# Reading a minibinder's interface with a Knr4/Smi1-like protein

The target is a Knr4/Smi1-like domain-containing protein from Alteromonadales, possibly one domain of it: METMNLYQSFVEKFAQSTATASISELESVESTLKAELPGSYKNFIASFGATHNPTLLDVTVETDSDLSDLNEFVQVSNFVKFNEMYWSGGMPRTVYAFATDCSGNAFCFELSSDIGEVFLYDTDFNELESLELTFDQLLGEYLSLVGV

The starting design is a 71-residue helical minibinder: MSEVDEAIEVLKSKANLPPEELEVLDDPEFRERLREYLERFGGSGFSDQVIRYIKRIVFAFVRRLFLRRFR

Computed backbone of the complex, before any changes:
Amino acid sequence: METMNLYQSFVEKFAQSTATASISELESVESTLKAELPGSYKNFIASFGATHNPTLLDVTVETDSDLSDLNEFVQVSNFVKFNEMYWSGGMPRTVYAFATDCSGNAFCFELSSDIGEVFLYDTDFNELESLELTFDQLLGEYLSLVGV
Amino acid sequence: MSEVDEAIEVLKSKANLPPEELEVLDDPEFRERLREYLERFGGSGFSDQVIRYIKRIVFAFVRRLFLRRFR
Repeated sequence: METMNLYQSFVEKFAQSTATASISELESVESTLKAELPGSYKNFIASFGATHNPTLLDVTVETDSDLSDLNEFVQVSNFVKFNEMYWSGGMPRTVYAFATDCSGNAFCFELSSDIGEVFLYDTDFNELESLELTFDQLLGEYLSLVGV
Repeated sequence: MSEVDEAIEVLKSKANLPPEELEVLDDPEFRERLREYLERFGGSGFSDQVIRYIKRIVFAFVRRLFLRRFR
């Protein structure tokens, strides 16, 4: 499957550790949020877990990329509590974080959609910005920075 | 005032930098890396995207300083 090759490549290039998660844990998150998580994100997490990708910081700096580093996926077991912290801190309640960069900015999906369009919430500027990428496209962008 | 100095002042004015990040701003290697970046993108101004990128460079150097202290 082309999509599974994308995820496998991302994990092989960038992931240094992972927090495993089950489908039932993902379904519990969906029930609590009253939202559907993007299918692409669920497929990735169910197969590879919430990975920690610390080398992406250096990759984005070395290539002068405008992309923030997808440093770490939010652990599924802490997903709701993590998002309550960001919402209390000012993140719009129309989005939820699924990952963070090294500075604690949040990669987000919209609560009202399951398409997997990615936004970045910048905690220093209190700004929400569309990356104009889906989840799969975002992972592909990081692979392209290293010539894959 | 150099473009590096201007960028650092804008970063400080827009973000609340903890001590370890402030320490990086005086590091000669960091300043040279920032100068090289700004040379390619100078004249564009200091948009929030540029400042976010500069903060990523700061974080890369914070990790270097941390590793040096504990190695």

The site on the target includes a helical stretch with Leu57, Asp58, Thr60 and Val61, and strands carrying Leu120, Asp122, Glu127 and Glu129. Its loops supply Asp64 through Asp69, Cys102, Ser103, Asp124 and Phe125. The surface is thus strongly acidic, with scattered hydrophobic side chains.

All structures and outcomes here come from modelling, and none has been measured in the laboratory. Each design is compared with the baseline, the best design up to that point. The first baseline is the starting design, which has no reliable placement on the target.

## R52Q

What happens when Arg52, in the binder's fourth helix, becomes a neutral glutamine? The substitution is computed to be unfavorable and is dropped. Neither version docks convincingly, so contacts cannot explain the result, though losing a positive charge may be costly opposite an acidic surface.

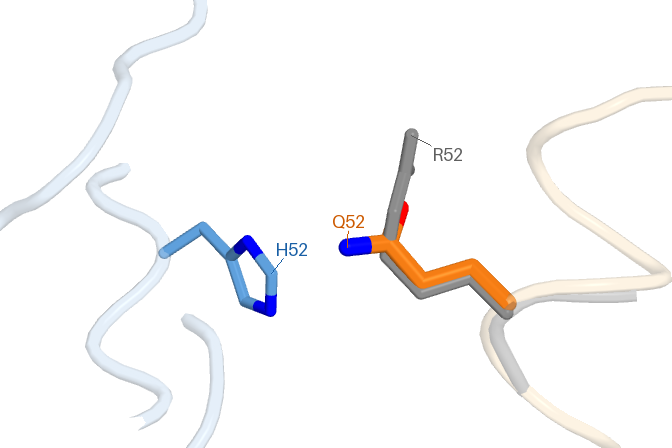
R52Q near target His52, with the old binder laid onto the new pose; the old side chain is gray, the new one orange and target residues blue. The close-ups each come from a single predicted structure, whose polar contacts are dashed; some don't hold up in repeat predictions, and the text doesn't count them.

## Y53S and R56F

How does helix 4 fare with serine for Tyr53 and phenylalanine for Arg56? This design is predicted to bind more weakly, and the baseline stays. Its placement is still uncertain, and the effects of shrinking one side chain and removing the other's charge cannot be separated.

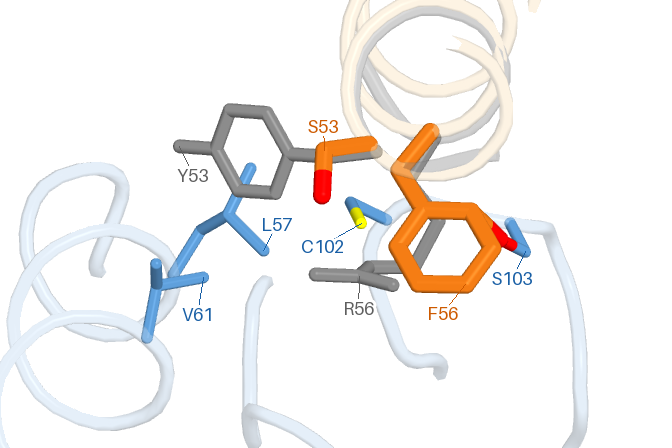
Y53S and R56F near target Leu57, Val61, Cys102 and Ser103, with the old binder laid onto the new pose.

## R56V

What if Arg56 alone changes, to a short, branched valine? The result is computed to be unfavorable, so arginine remains. There is again no dependable pose to inspect, but both hydrophobic replacements remove a charge that could complement the target.

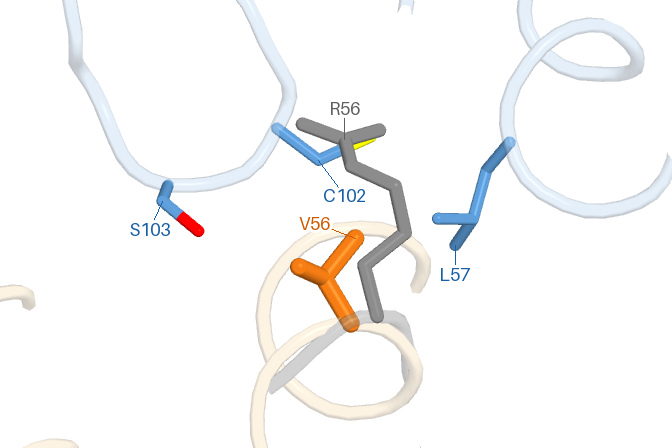
R56V near target Leu57, Cys102 and Ser103, with the old binder laid onto the new pose.

## D48P

What does proline do in place of Asp48, near the start of helix 4? The modelled interface improves greatly, and this design becomes the baseline. The binder now has a well-defined pose, with Pro48 resting against target Phe125. Proline often suits a helix's first turn and stacks well on aromatic rings. Removing a negative charge near the target's carboxylates may also help.

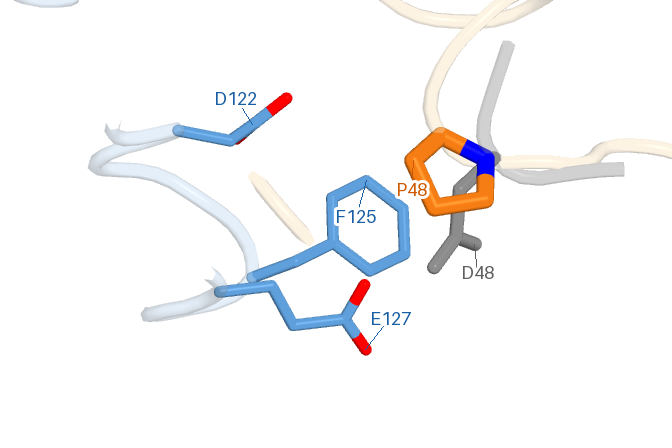
D48P with target Asp122, Phe125 and Glu127.

## P48K

How does a positively charged lysine compare at position 48? It is predicted to bind much more weakly, and proline stays. Lys48 keeps the contact with target Phe125, touches Asp122 and forms salt bridges with Glu127 and Glu129. These additions do not explain the loss, which suggests that proline's shape or rigidity matters more here than charge pairing.

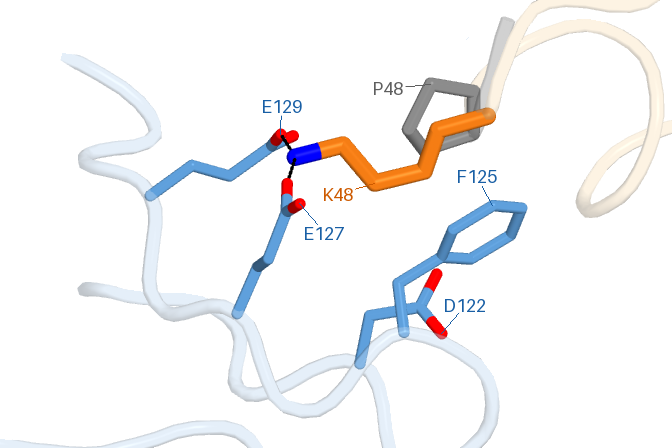
P48K with target Asp122, Phe125, Glu127 and Glu129.

## F59R

What follows when Phe59, farther along helix 4, becomes arginine? The modelled interface is about as good as before, and the substitution is not adopted. Phenylalanine lies against target Leu57 and Cys102. Arginine gives up Leu57 but stays on Cys102, hydrogen bonding to its backbone and to Ser103. The polar gains seem to offset the lost hydrophobic contact.

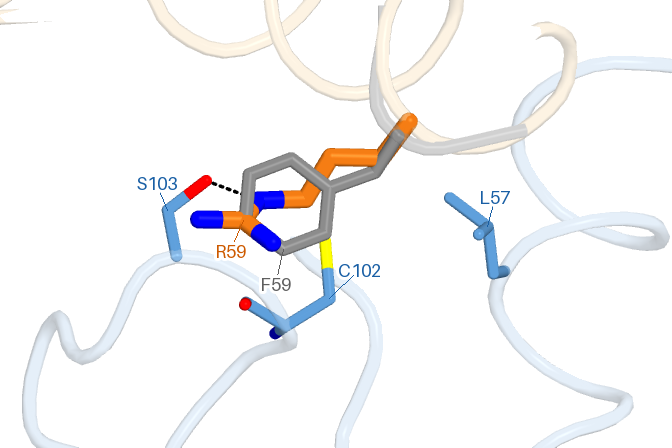
F59R with target Leu57, Cys102 and Ser103.

## P48V

Can valine, similar in size, stand in for Pro48? The modelled interface deteriorates, so the baseline is unchanged. Val48 touches target Phe125 and Asp122, while binder Arg52 loses its packing against Asp122. Valine may disturb that neighboring contact, and it lacks the ring that constrains proline's backbone.

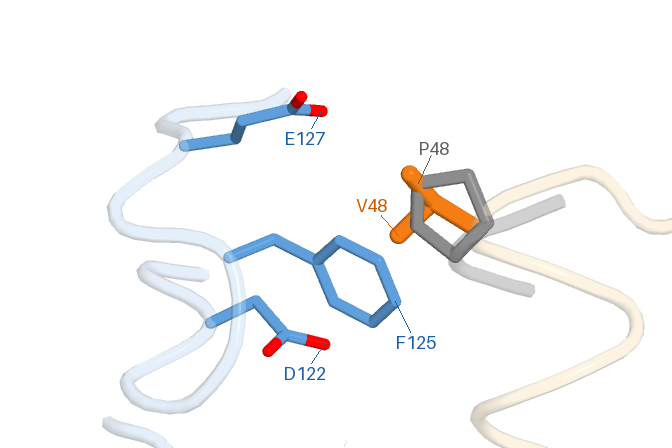
P48V with target Asp122, Phe125 and Glu127.

## R33E, R52H and R56N

What comes of replacing Arg33 in helix 3 with glutamate, Arg52 with histidine and Arg56 with asparagine? The combination is computed to be strongly unfavorable and is discarded. The binder no longer settles into a reliable pose.

In the baseline, Arg33 pairs with target Asp64 and hydrogen bonds to the backbone of Val61. Arg52 lies against Leu120 and Asp122, forming salt bridges with Asp122 and Glu129. Arg56 nestles among Leu57, Thr60, Ser68 and Asp69, hydrogen bonding to Thr60 and the backbone of Ser65 and Leu67. Losing so much positive charge and reach plausibly undoes the docking, though no single substitution can be blamed.

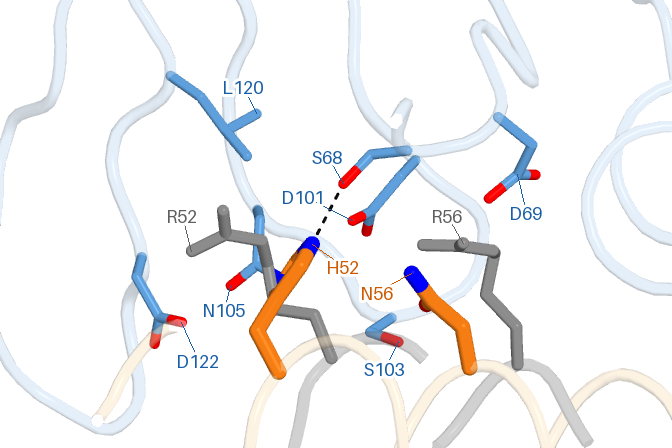
R52H and R56N with target Ser68, Asp69, Asp101, Ser103, Asn105, Leu120 and Asp122.

## F59R and A60Y

How does Arg59 fare when neighboring Ala60 becomes tyrosine? The pair is predicted to bind more tightly, and both enter the baseline. Arg59 again leaves target Leu57, keeping Cys102 and bonding to its backbone. Where alanine touches only Leu57, Tyr60 spreads over Asp58, Val61 and Glu62 and hydrogen bonds to Glu62. Since F59R alone makes little difference, the larger residue at 60 probably supplies the gain, perhaps in concert with arginine.

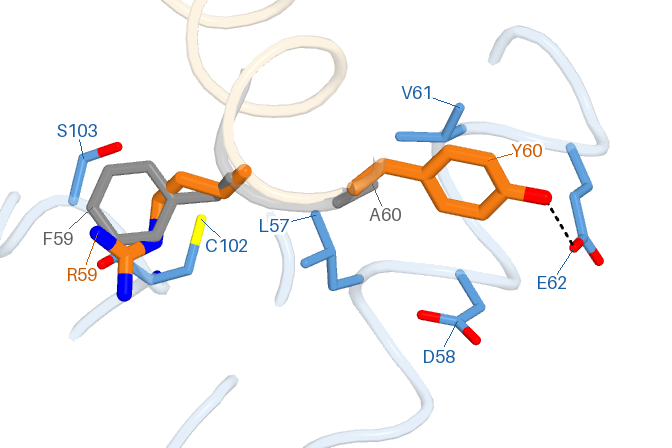
F59R and A60Y with target Leu57, Asp58, Val61, Glu62, Cys102 and Ser103.

## R63V

What is the effect of valine at Arg63, late in helix 4? Predicted binding hardly changes, and the baseline keeps arginine. Val63 makes no lasting contact, so the salt bridge from this position to target Asp58 disappears. Binder Arg64 takes over that pairing, which may explain the tolerance.

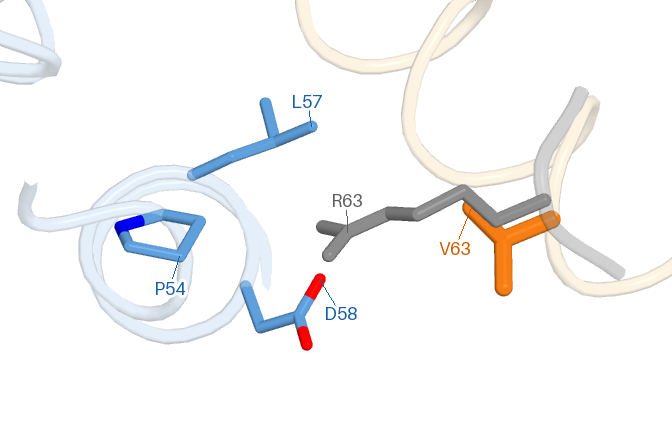
R63V with target Pro54, Leu57 and Asp58.

## R40K

Does it matter whether position 40, in helix 3, holds arginine or lysine? The substitution is computed to be roughly neutral and is not taken up here. Both side chains form a salt bridge with target Asp64, so either positive group appears sufficient.

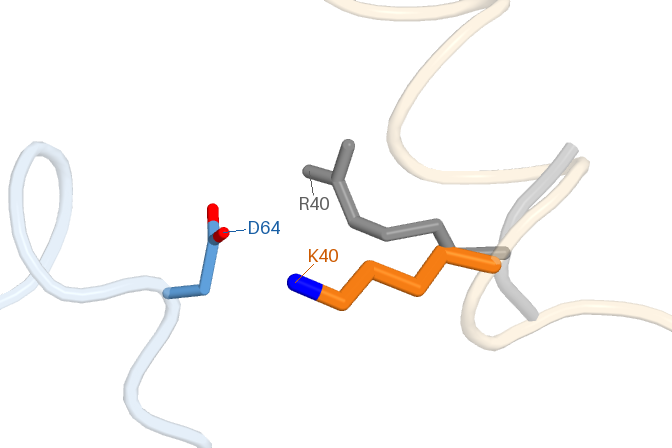
R40K with target Asp64.

## Y37N, R52E and K55V

What happens with asparagine for Tyr37 in helix 3, plus glutamate for Arg52 and valine for Lys55 in helix 4? The modelled interface deteriorates sharply, and the design is set aside. No trustworthy pose remains. In the baseline, Tyr37 only grazes target Asp66, but Arg52 pairs with Asp122 and Glu129, and Lys55 with Asp124. Reversing one charge and deleting another opposite this acidic cluster is a likely cause, although the three effects are not isolated.

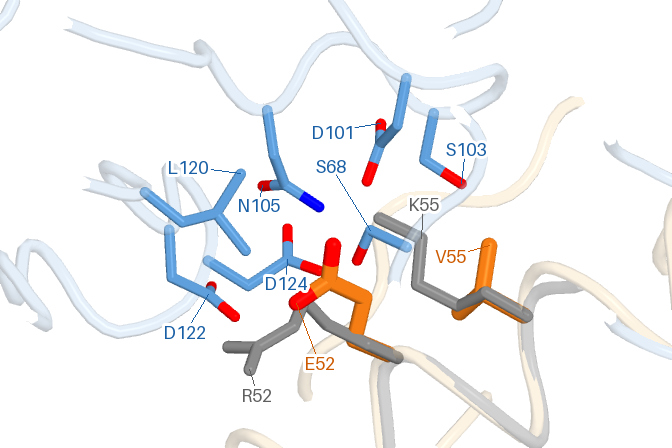
R52E and K55V laid onto the earlier design's pose, with target Ser68, Asp101, Ser103, Asn105, Leu120, Asp122 and Asp124.

## E3L, R40K and Y60L

How do leucines at Glu3, in helix 1, and Tyr60 combine with lysine at 40? Together they are computed to be favorable, and all three join the baseline. Position 3 has no stable target contact either way, and Lys40 preserves the bridge to target Asp64. Leu60 keeps only Val61 among tyrosine's partners. Meanwhile, binder Arg56 gains packing against target Thr60, and Arg59 loses its bond to the Cys102 backbone.

The contacts do not clearly explain the gain. R40K alone is neutral, leaving a better hydrophobic fit at 60 or the removal of a negative charge at 3 as possibilities.

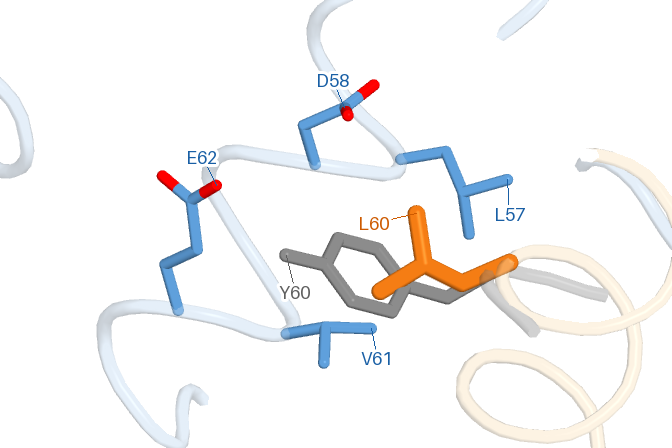
Y60L with target Leu57, Asp58, Val61 and Glu62.

## Y53E

What does glutamate do in place of Tyr53 on helix 4? Predicted binding stays about level, so the baseline stands. Tyrosine lies against target Val61 and Asp64, hydrogen bonding to the Val61 backbone and to Asp64. Glutamate touches Asp66 instead. Binder Gln49 trades its bond to Glu129 for contact with Asp66, and Arg56 loses its packing on Thr60. Despite its many contacts, tyrosine appears dispensable.

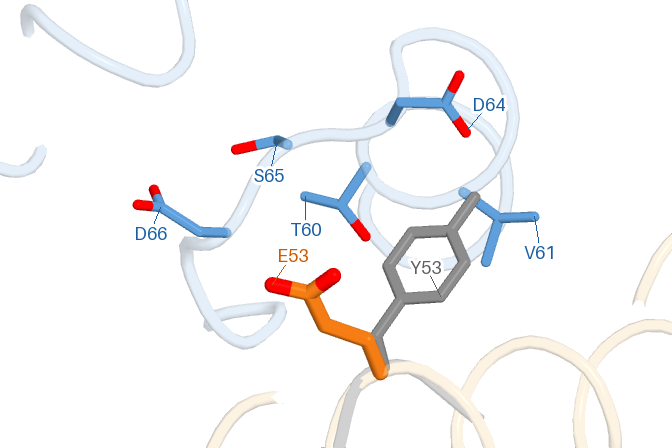
Y53E with target Thr60, Val61, Asp64, Ser65 and Asp66.

## P48L

How does the larger hydrophobic leucine compare with Pro48? This design is predicted to bind more weakly, and proline is retained. Both residues meet target Phe125, so the contacts do not account for the difference. With lysine and valine also falling short, proline's ring and backbone constraint look more important than simply touching Phe125.

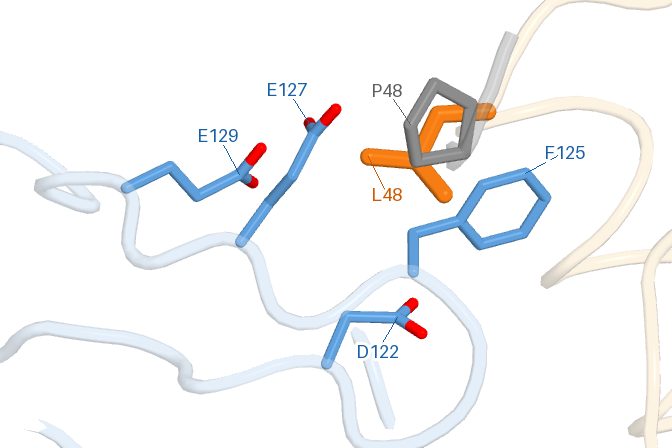
P48L with target Asp122, Phe125, Glu127 and Glu129.

## Y53S

What happens when Tyr53 becomes serine, this time on its own? The modelled interface improves, giving a new baseline. Ser53 gives up tyrosine's contacts with target Val61 and Asp64 and merely brushes Ser65. Binder Gln49 again exchanges Glu129 for Asp66, and Arg56 gains contact with Ser68.

A small, neutral residue may let its neighbors settle against the acidic loop, whereas glutamate removes bulk but adds an unwelcome charge. Serine's earlier poor showing comes with R56F and without Pro48, so it says little about serine itself.

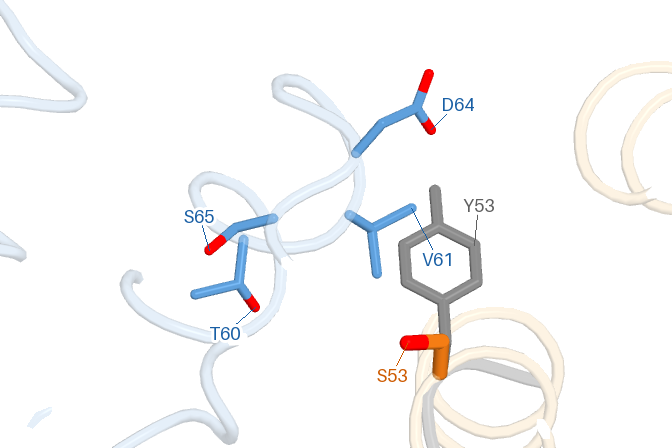
Y53S with target Thr60, Val61, Asp64 and Ser65.

## R33L

What if Arg33 in helix 3 becomes leucine? The substitution is computed to be unfavorable and is not kept. Leucine cannot reproduce the salt bridge to target Asp64 or the hydrogen bond to the Val61 backbone, and it finds no steady partner. Binder Arg56 also loses packing on Thr60, while Arg59 leaves Leu57 and regains its bond to the Cys102 backbone. Arg33 seems to help hold the binder in position.

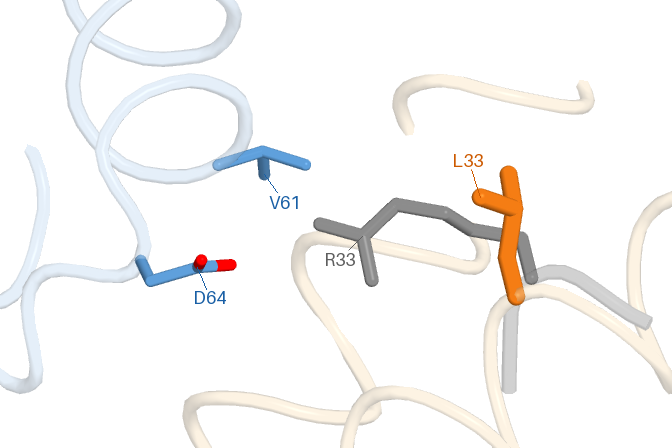
R33L with target Val61 and Asp64.

## R64Y

How does tyrosine fare in place of Arg64, late in helix 4? The modelled interface is essentially unchanged, and the baseline stays. Neither residue makes a persistent target contact, consistent with a peripheral position while Arg63 is present.

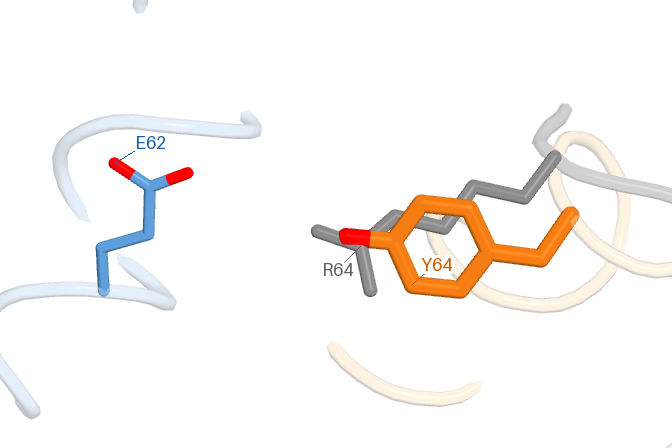
R64Y with target Glu62.

## What the target wants from a binder

The best design overall is the one produced by Y53S alone, carrying E3L, R40K, D48P, Y53S, F59R and A60L relative to the start. It has a well-defined modelled interface and is predicted to bind much more tightly than the starting design.

Its sequence is: MSLVDEAIEVLKSKANLPPEELEVLDDPEFRERLREYLEKFGGSGFSPQVIRSIKRIVRLFVRRLFLRRFR

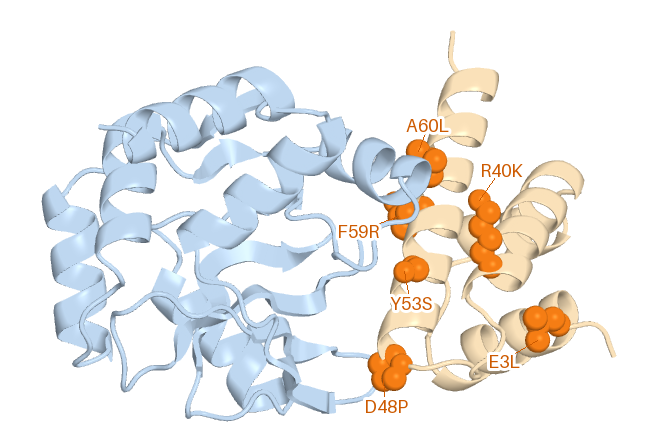
The final complex, with the target pale blue, the binder pale orange and side chains that differ from the start as orange spheres.

The predictions favor a binder whose fourth helix carries most of the interface. Proline is the preferred residue at 48, meeting target Phe125 alongside binder Ile51 and Lys14. Hydrophobic Ile57 and Leu60 cover target Val61, and a small serine suits position 53. Position 59 accepts phenylalanine or arginine against target Cys102.

Around these contacts, the models favor long, positive side chains. Binder Arg52 pairs with target Asp122 and Glu129, Lys55 with Asp124, and Arg63 with Asp58, although Arg64 can take over that last role. Arg56 hydrogen bonds to target Thr60 and the backbone of the adjoining loop. From helix 3, Arg33 and either lysine or arginine at 40 engage target Asp64.

The predictions argue against replacing Pro48, even to gain salt bridges, and against removing or reversing the charges at 33, 52 and 56. They also discourage choosing a side chain for its contacts alone, since serine at 53 touches less of the target than tyrosine yet is predicted to give tighter binding.